Researcher: The target is the PX domain of human neutrophil cytosol factor 1: TFIRHIALLGFEKRFVPSQHYVYMFLVKWQDLSEKVVYRRFTEIYEFHKTLKEMFPIEAGAINPENRIIPHLPAPKWFDGQRAAENRQGTLTEYCSTLMSLPTKISRCPHLLDFFKVRPDDL

The starting antibody Fv, numbered sequentially along each chain, is: VH: QVQLQQSGPRLVRPSQTLSLTCAISGDSVSGVIFGWSWIRQSPSRGLEWLGRTYLHSPEDNYYAVSVKSRITVNPDTSRNQFTLQLNSVTPEDTALYYCARLLWDDNDRSYFDYWGQGTLVTVSS VL: QSALTQPASVSGSPGQSITISCTGTSSDIGGYNSVSWYQQHPDKAPKVLLYDVSKRPSGVSSRFSGSKSGNTASLTISGLQAEDQADYHCSSPASPDILVFGGGTKLTVL

The two are predicted to dock like this:
Amino acid sequence: TFIRHIALLGFEKRFVPSQHYVYMFLVKWQDLSEKVVYRRFTEIYEFHKTLKEMFPIEAGAINPENRIIPHLPAPKWFDGQRAAENRQGTLTEYCSTLMSLPTKISRCPHLLDFFKVRPDDL
Amino acid sequence: QVQLQQSGPRLVRPSQTLSLTCAISGDSVSGVIFGWSWIRQSPSRGLEWLGRTYLHSPEDNYYAVSVKSRITVNPDTSRNQFTLQLNSVTPEDTALYYCARLLWDDNDRSYFDYWGQGTLVTVSS
Amino acid sequence: QSALTQPASVSGSPGQSITISCTGTSSDIGGYNSVSWYQQHPDKAPKVLLYDVSKRPSGVSSRFSGSKSGNTASLTISGLQAEDQADYHCSSPASPDILVFGGGTKLTVL
Repeated sequence: TFIRHIALLGFEKRFVPSQHYVYMFLVKWQDLSEKVVYRRFTEIYEFHKTLKEMFPIEAGAINPENRIIPHLPAPKWFDGQRAAENRQGTLTEYCSTLMSLPTKISRCPHLLDFFKVRPDDL
Repeated sequence: QVQLQQSGPRLVRPSQTLSLTCAISGDSVSGVIFGWSWIRQSPSRGLEWLGRTYLHSPEDNYYAVSVKSRITVNPDTSRNQFTLQLNSVTPEDTALYYCARLLWDDNDRSYFDYWGQGTLVTVSS
Repeated sequence: QSALTQPASVSGSPGQSITISCTGTSSDIGGYNSVSWYQQHPDKAPKVLLYDVSKRPSGVSSRFSGSKSGNTASLTISGLQAEDQADYHCSSPASPDILVFGGGTKLTVL
């Protein structure tokens, strides 16, 4: 199983356990099924950190010139909705770049598991 | 428990480089919800934010305009620490220097939740 | 010069309420809702009291409250206690990437 495409649909505000935003991803799978998943920004950054640990050469940890895994920018000082809006463009580019990476990365179990439907997505 | 432990010289001569180290225990410099900052305090200017680094976006280090041309903040994952380097110091750089961890949440709210013990640095001939 | 203006000192008696102001411009306090307040006892590092103008981290007493109107943020301490004697510092973003502090206010409890 692998992912054909990831599109960022937008974000929405949630209130449990406290006020926060989630990002909505449309994930198109190998079998052409499409699923919507919701991820907090901090979950996305934890995914990113783990991905870099799994592929240190491609993360540029050994030689910065070998980096192909995209950066995620540091947060900006904005109101919550404005921050979510700024992250939409960043996340769209990030997902597009992830799907263009070599299949050892773009089809790795960690990436596939991150985008699978969870109970909270239903 | 998380602790930030500072080290470095207490006396630096004018025109030299001030170098301070902040060692982190109880957590990792590579945590995704943490930024790492230096803040200094003097009687005449109060607290002054100097800059921050974020390990996962190393191209997005930000520094206060007043020191931007002279300052570098670097994380060091192998030693679980981060450093301050301030070049070409003058007596106006005399201050109590703190390192601090910037915590931020999913709504881009942030505050400094852990601080080092402080290092009083005097810049004098 | 500090970017944000606070009174140099304030005082109050136990049990009273006091308010500390923090005044900036439309480019910092007026443009952002990310005002924070820090308490600093002598010879100690600052400790956060409030963030996002009025929100308290876990463990901070409800005696500390905050508000903002235009370019001025305010910290109010109700039921003043001897241990509240400390320095108080405000902070705000001044741009998407720059943070600034006030000059600090010394609170004396009489």

Modeller: Every structure and binding outcome here is a prediction, with no experimental measurement behind it.

Researcher: Light-chain N33 only grazes target D79. Is N33I positive, negative or null for affinity?

Modeller: Negative, by prediction. The isoleucine rests against D79 and makes a backbone hydrogen bond to it, but heavy-chain S57 and D60 lose their bonds to the backbone of target A74. A hydrophobic group may also be a poor neighbour for an aspartate.

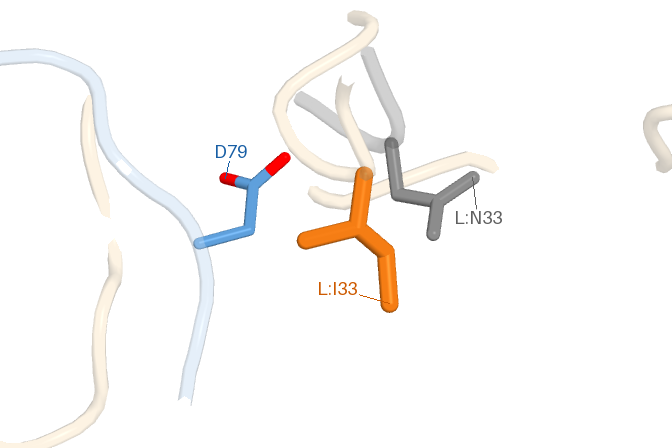
Light-chain N33I beside target D79, with the old side chain gray, the new one orange and target residues blue. Here and below, any dashes link polar atoms that lie close in one sampled model; a bond that most other predictions lack is treated as absent in the text.

Researcher: In CDR-H3, heavy-chain D106 forms a salt bridge with target R40 and hydrogen bonds with T42, while heavy-chain D108 has no lasting contact. Does the D106Y and D108Q variant bind less well than the starting design?

Modeller: Yes, it is predicted to bind less well. The pose shifts, with Y106 against target F41, Y45, P75 and R87, and Q108 against H20 and Y21. Losing the aspartate's polar bonds is a plausible cost, though the two mutations cannot be separated.

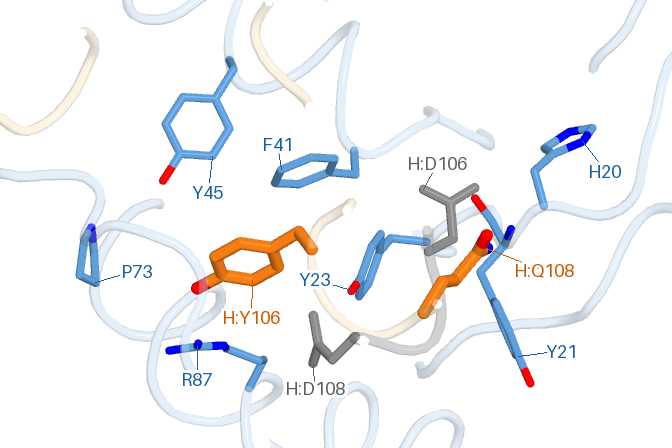
Heavy-chain D106Y and D108Q near target H20, Y21, F41, Y45 and R87, with the old binder overlaid on the new pose.

Researcher: Heavy-chain W104, also in CDR-H3, lies against target P75. Does W104F improve recognition?

Modeller: Yes, predicted recognition improves slightly, making this the current lead. Phenylalanine keeps P75 and also reaches target F41. The smaller ring may settle a little more easily in these particular surroundings.

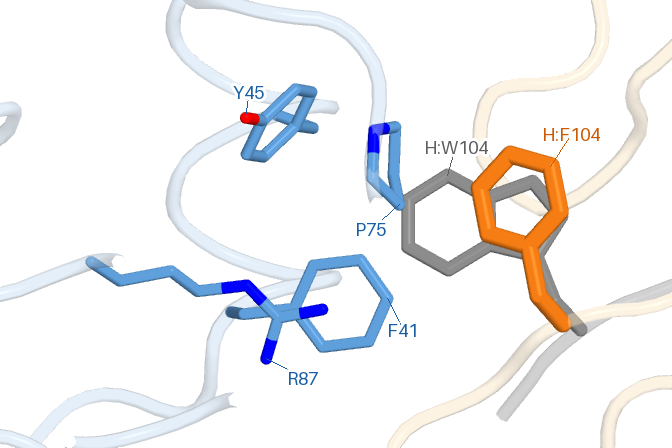
Heavy-chain W104F among target F41, Y45, P75 and R87.

Researcher: Further along that loop, heavy-chain N107 hydrogen-bonds to target S18. Say we introduce N107D. Gain, loss or no real change?

Modeller: A predicted loss. The aspartate keeps S18, touches target Q19 and forms a salt bridge with R40, but heavy-chain D106 loses its bonds to the backbone of target F41 and T42. The adjacent acids may compete for R40, unsettling D106.

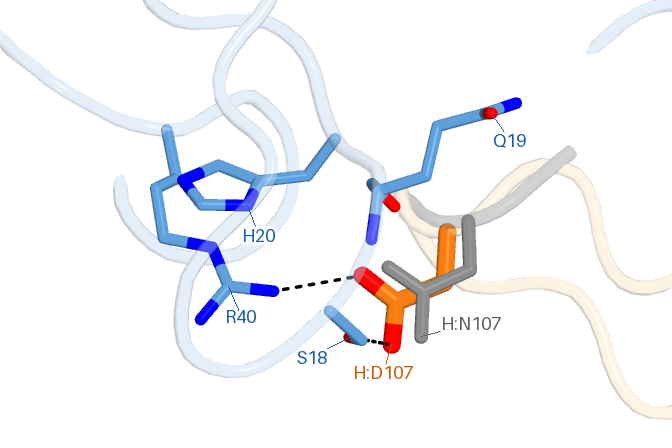
Heavy-chain N107D with target S18, Q19, H20 and R40.

Researcher: Light-chain Y32, in CDR-L1, contacts target F78 in the current lead. Does Y32F enhance binding?

Modeller: No, modelled binding is essentially unaltered, and the tyrosine stays. The new ring leans on target D79 instead. The hydroxyl appears to contribute little here.

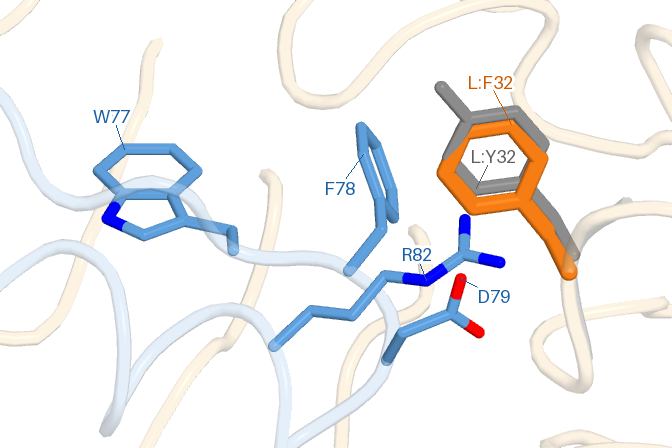
Light-chain Y32F near target W77, F78, D79 and R82.

Researcher: Heavy-chain Y54, in CDR-H2, sits against target Y45, A74 and P75. Rate Y54F as positive, negative or null for affinity.

Modeller: Negative, the prediction says. Phenylalanine touches the same residues, so its own contacts don't explain the drop. Nearby, heavy-chain S57 and D60 lose contacts with target P73, which might reflect a small change in how the loop sits.

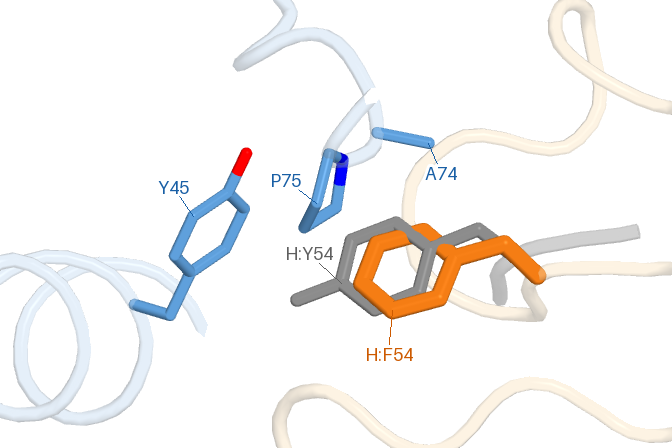
Heavy-chain Y54F against target Y45, A74 and P75.

Researcher: Light-chain N33, in CDR-L1, has no stable partner in the current lead. Does the N33R variant bind less well?

Modeller: No, it is expected to bind about as well, and the lead is unchanged. Arginine meets target D79 and makes a backbone hydrogen bond, but no salt bridge appears. This spot may tolerate a polar side chain better than isoleucine without rewarding it.

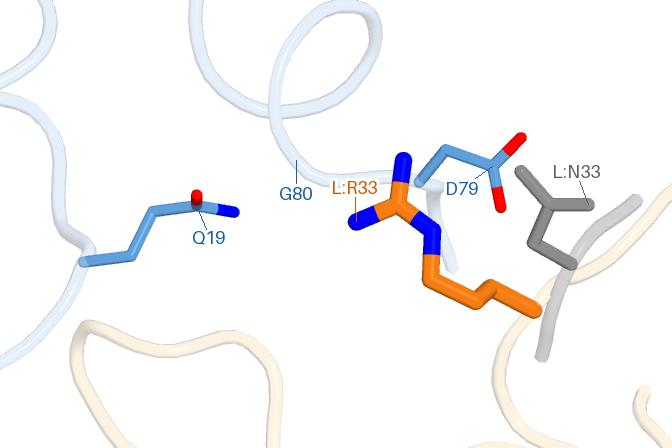
Light-chain N33R near target Q19, D79 and G80.

Researcher: Heavy-chain V29, in CDR-H1, makes no consistent target contact, and heavy-chain N107 bonds to target S18. Do V29P and N107S together improve recognition?

Modeller: Yes, computed recognition improves, and both join W104F in the current lead. S107 hydrogen-bonds to the backbone of target Q19. P29 stays off the target, but nearby heavy-chain I33 gains contacts with target F41, Y45 and P75. Proline restricts the backbone and may position CDR-H1 favorably, though this variant alone cannot assign the credit.

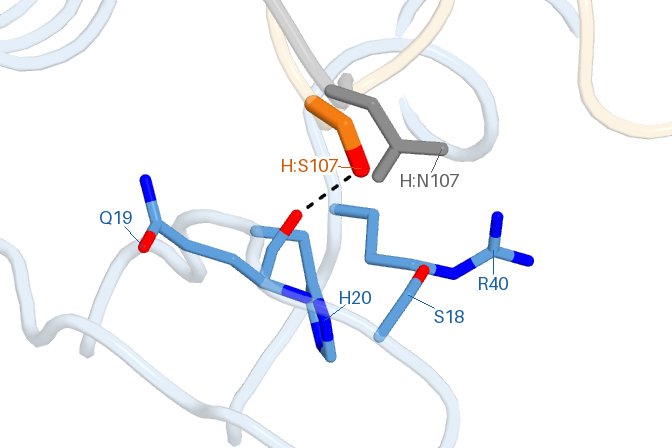
Heavy-chain N107S with target S18, Q19, H20 and R40.

Researcher: Heavy-chain Y54 now touches target A74 and P75 and bonds to the P75 backbone, while heavy-chain S107 bonds to target Q19. Say we introduce Y54F and S107N. Gain, loss or no real change?

Modeller: No real change is predicted, so the lead stands. F54 keeps the packing without the hydrogen bond, and N107 returns to target S18. Only P29 distinguishes this from the earlier, unfavorable Y54F variant, which suggests that the proline helps in its own right.

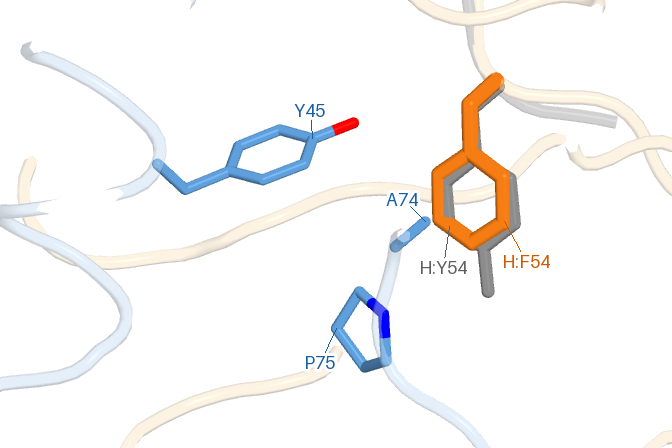
Heavy-chain Y54F beside target Y45, A74 and P75.

Researcher: Heavy-chain R52, in CDR-H2, brushes target P75 and W77. Light-chain N33 now contacts target D79, with a backbone hydrogen bond. Does combining heavy-chain R52F and light-chain N33F enhance binding?

Modeller: No, it reduces predicted binding. F52 settles against target W77, but F33 hardly reaches D79, and light-chain Y32 loses W77. Replacing polar residues with rings may disturb the fit around this target loop, and either mutation could be responsible.

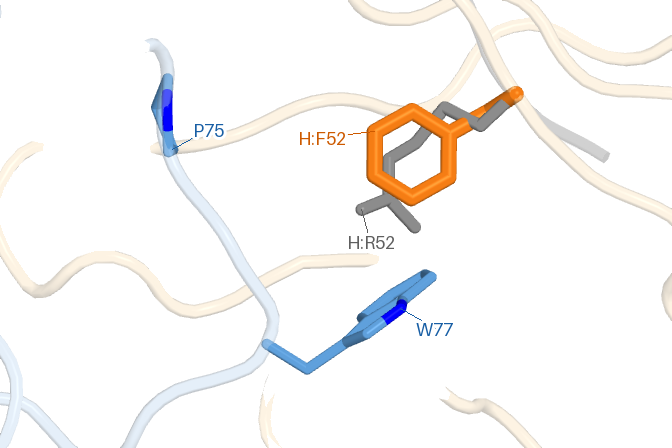
Heavy-chain R52F near target P75 and W77.

Researcher: Heavy-chain F104 touches only target P75 in the current lead. Is the reversion F104W positive, negative or null for affinity?

Modeller: Positive, by prediction, and it becomes the current lead. Tryptophan now spans target P75, K76 and W77, whereas originally it met only P75. With heavy-chain P29 and S107 present, the larger ring seems better placed, so the preferred size probably depends on the surrounding loops.

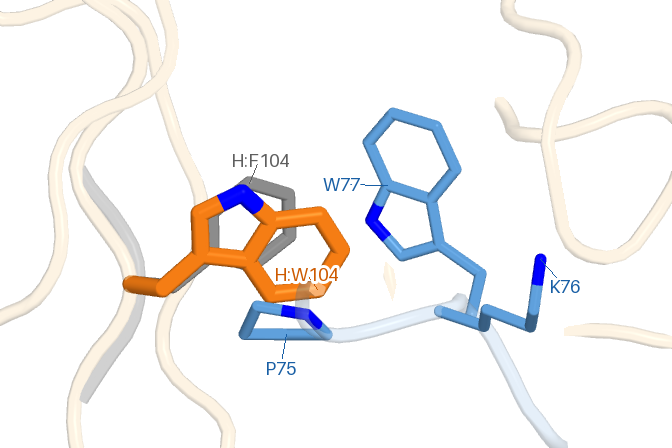
Heavy-chain F104W along target P75, K76 and W77.

Researcher: Heavy-chain D108 skims target Y21, G80 and R87, and light-chain G31, in CDR-L1, skims target D79. Does a variant with heavy-chain D108Q and light-chain G31H bind less well than the current lead?

Modeller: No, about as well in the model, and neither is kept. Q108 rests on target Y21, while H31 only brushes D79 and R82. Both probably sit too near the edge of the interface for these mutations to matter much.

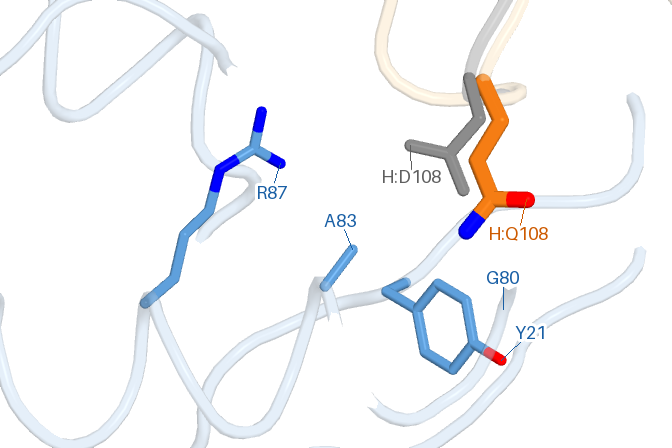
Heavy-chain D108Q near target Y21, G80, A83 and R87.

Researcher: Heavy-chain H56, in CDR-H2, lies against K49 on a target helix and makes a backbone hydrogen bond to K52. Does H56D improve recognition?

Modeller: No, predicted recognition worsens. Aspartate keeps both contacts and adds a hydrogen bond to target Y45, so the contacts offer no clear explanation. It forms no salt bridge with either lysine, and stripping water from its charge may cost more than it returns.

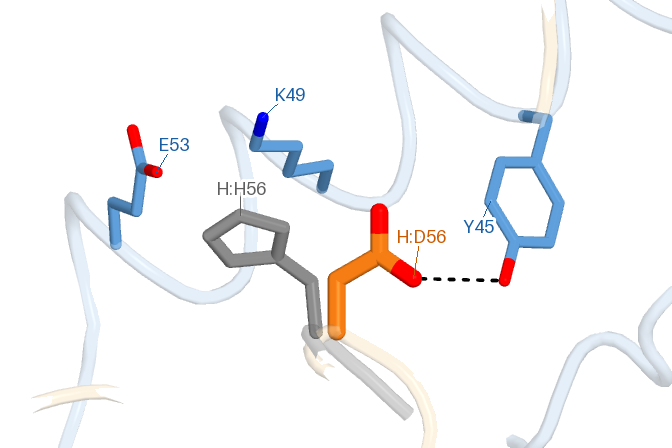
Heavy-chain H56D beside target Y45, K49 and E53.

Researcher: In the same loop, heavy-chain E59 touches and hydrogen-bonds to target H71. Say we introduce E59N. Gain, loss or no real change?

Modeller: A loss is expected. The shorter, neutral asparagine scarcely reaches H71, and the hydrogen bond disappears. Heavy-chain W104 also loses target K76 and W77. Glutamate's reach, and perhaps its charge, seems to secure this edge.

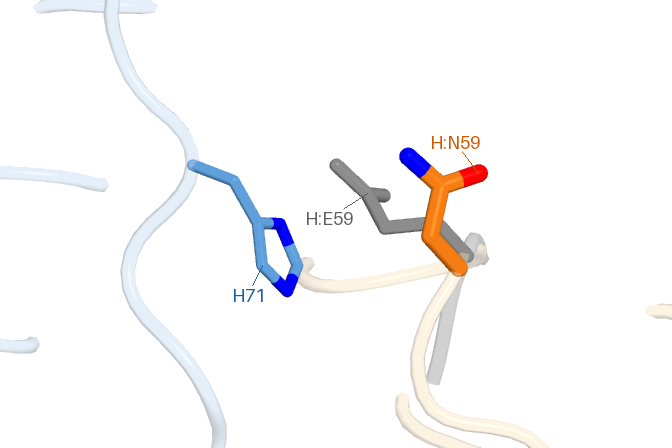
Heavy-chain E59N beside target H71.

Researcher: Heavy-chain D106 still pairs with target R40 and bonds to F41 and T42, while heavy-chain D108 only grazes target Y21, G80 and R87. Do D106Y and D108F together enhance binding?

Modeller: No, they reduce computed binding. Y106 turns to target P17, S18 and H20, while F108 covers F41, T42, P75 and R87. Both variants containing D106Y lose the R40 salt bridge and fare worse. This suggests that aromatic packing cannot replace the aspartate's polar network, although D106Y never appears alone.

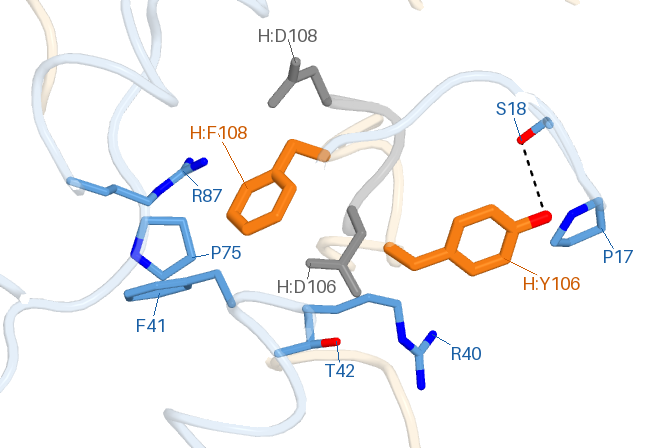
Heavy-chain D106Y and D108F among target P17, S18, R40, F41, T42, P75 and R87.

Researcher: Which design is best overall?

Modeller: The one with heavy-chain V29P and N107S, and W104 restored. It is predicted to be far better than the start, with a confidently modelled interface. Its sequence is: VH: QVQLQQSGPRLVRPSQTLSLTCAISGDSPSGVIFGWSWIRQSPSRGLEWLGRTYLHSPEDNYYAVSVKSRITVNPDTSRNQFTLQLNSVTPEDTALYYCARLLWDDSDRSYFDYWGQGTLVTVSS VL: QSALTQPASVSGSPGQSITISCTGTSSDIGGYNSVSWYQQHPDKAPKVLLYDVSKRPSGVSSRFSGSKSGNTASLTISGLQAEDQADYHCSSPASPDILVFGGGTKLTVL

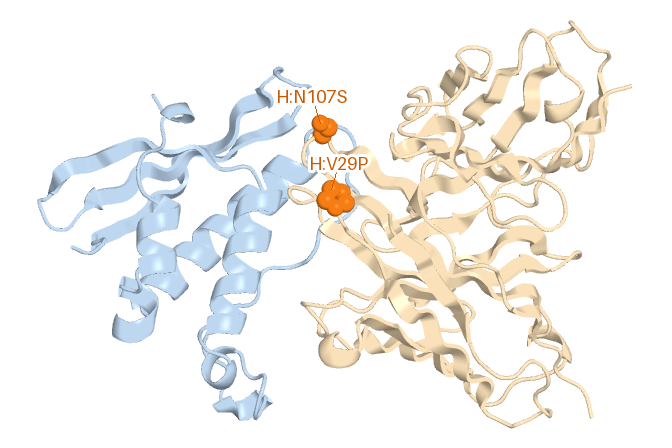
The final complex, with the target pale blue, the binder pale orange and side chains that differ from the start as orange spheres.

Researcher: What does this target want from a binder?

Modeller: The predictions favor a largely hydrophobic cradle for target W77, built from heavy-chain L102 and W104 and light-chain Y32, P93 and L99. Heavy-chain 104 suits an aromatic ring whose best size depends on context. Heavy-chain I33 covers target F41, T42, Y45 and P75, probably helped by proline at heavy-chain 29.

Around that core they favor precisely placed acids: heavy-chain D106 at target R40, F41 and T42, heavy-chain E59 and D60 at target H71, and light-chain D97 at target K76. A small, neutral polar residue at heavy-chain 107 suits target S18 and Q19.

They disfavor extra acids at heavy-chain 56 or 107, asparagine at heavy-chain 59 and isoleucine at light-chain 33. The paired mutations that put rings at heavy-chain 52 or 106 also fare poorly. Here, preserving existing polar bonds generally looks more useful than adding contacts.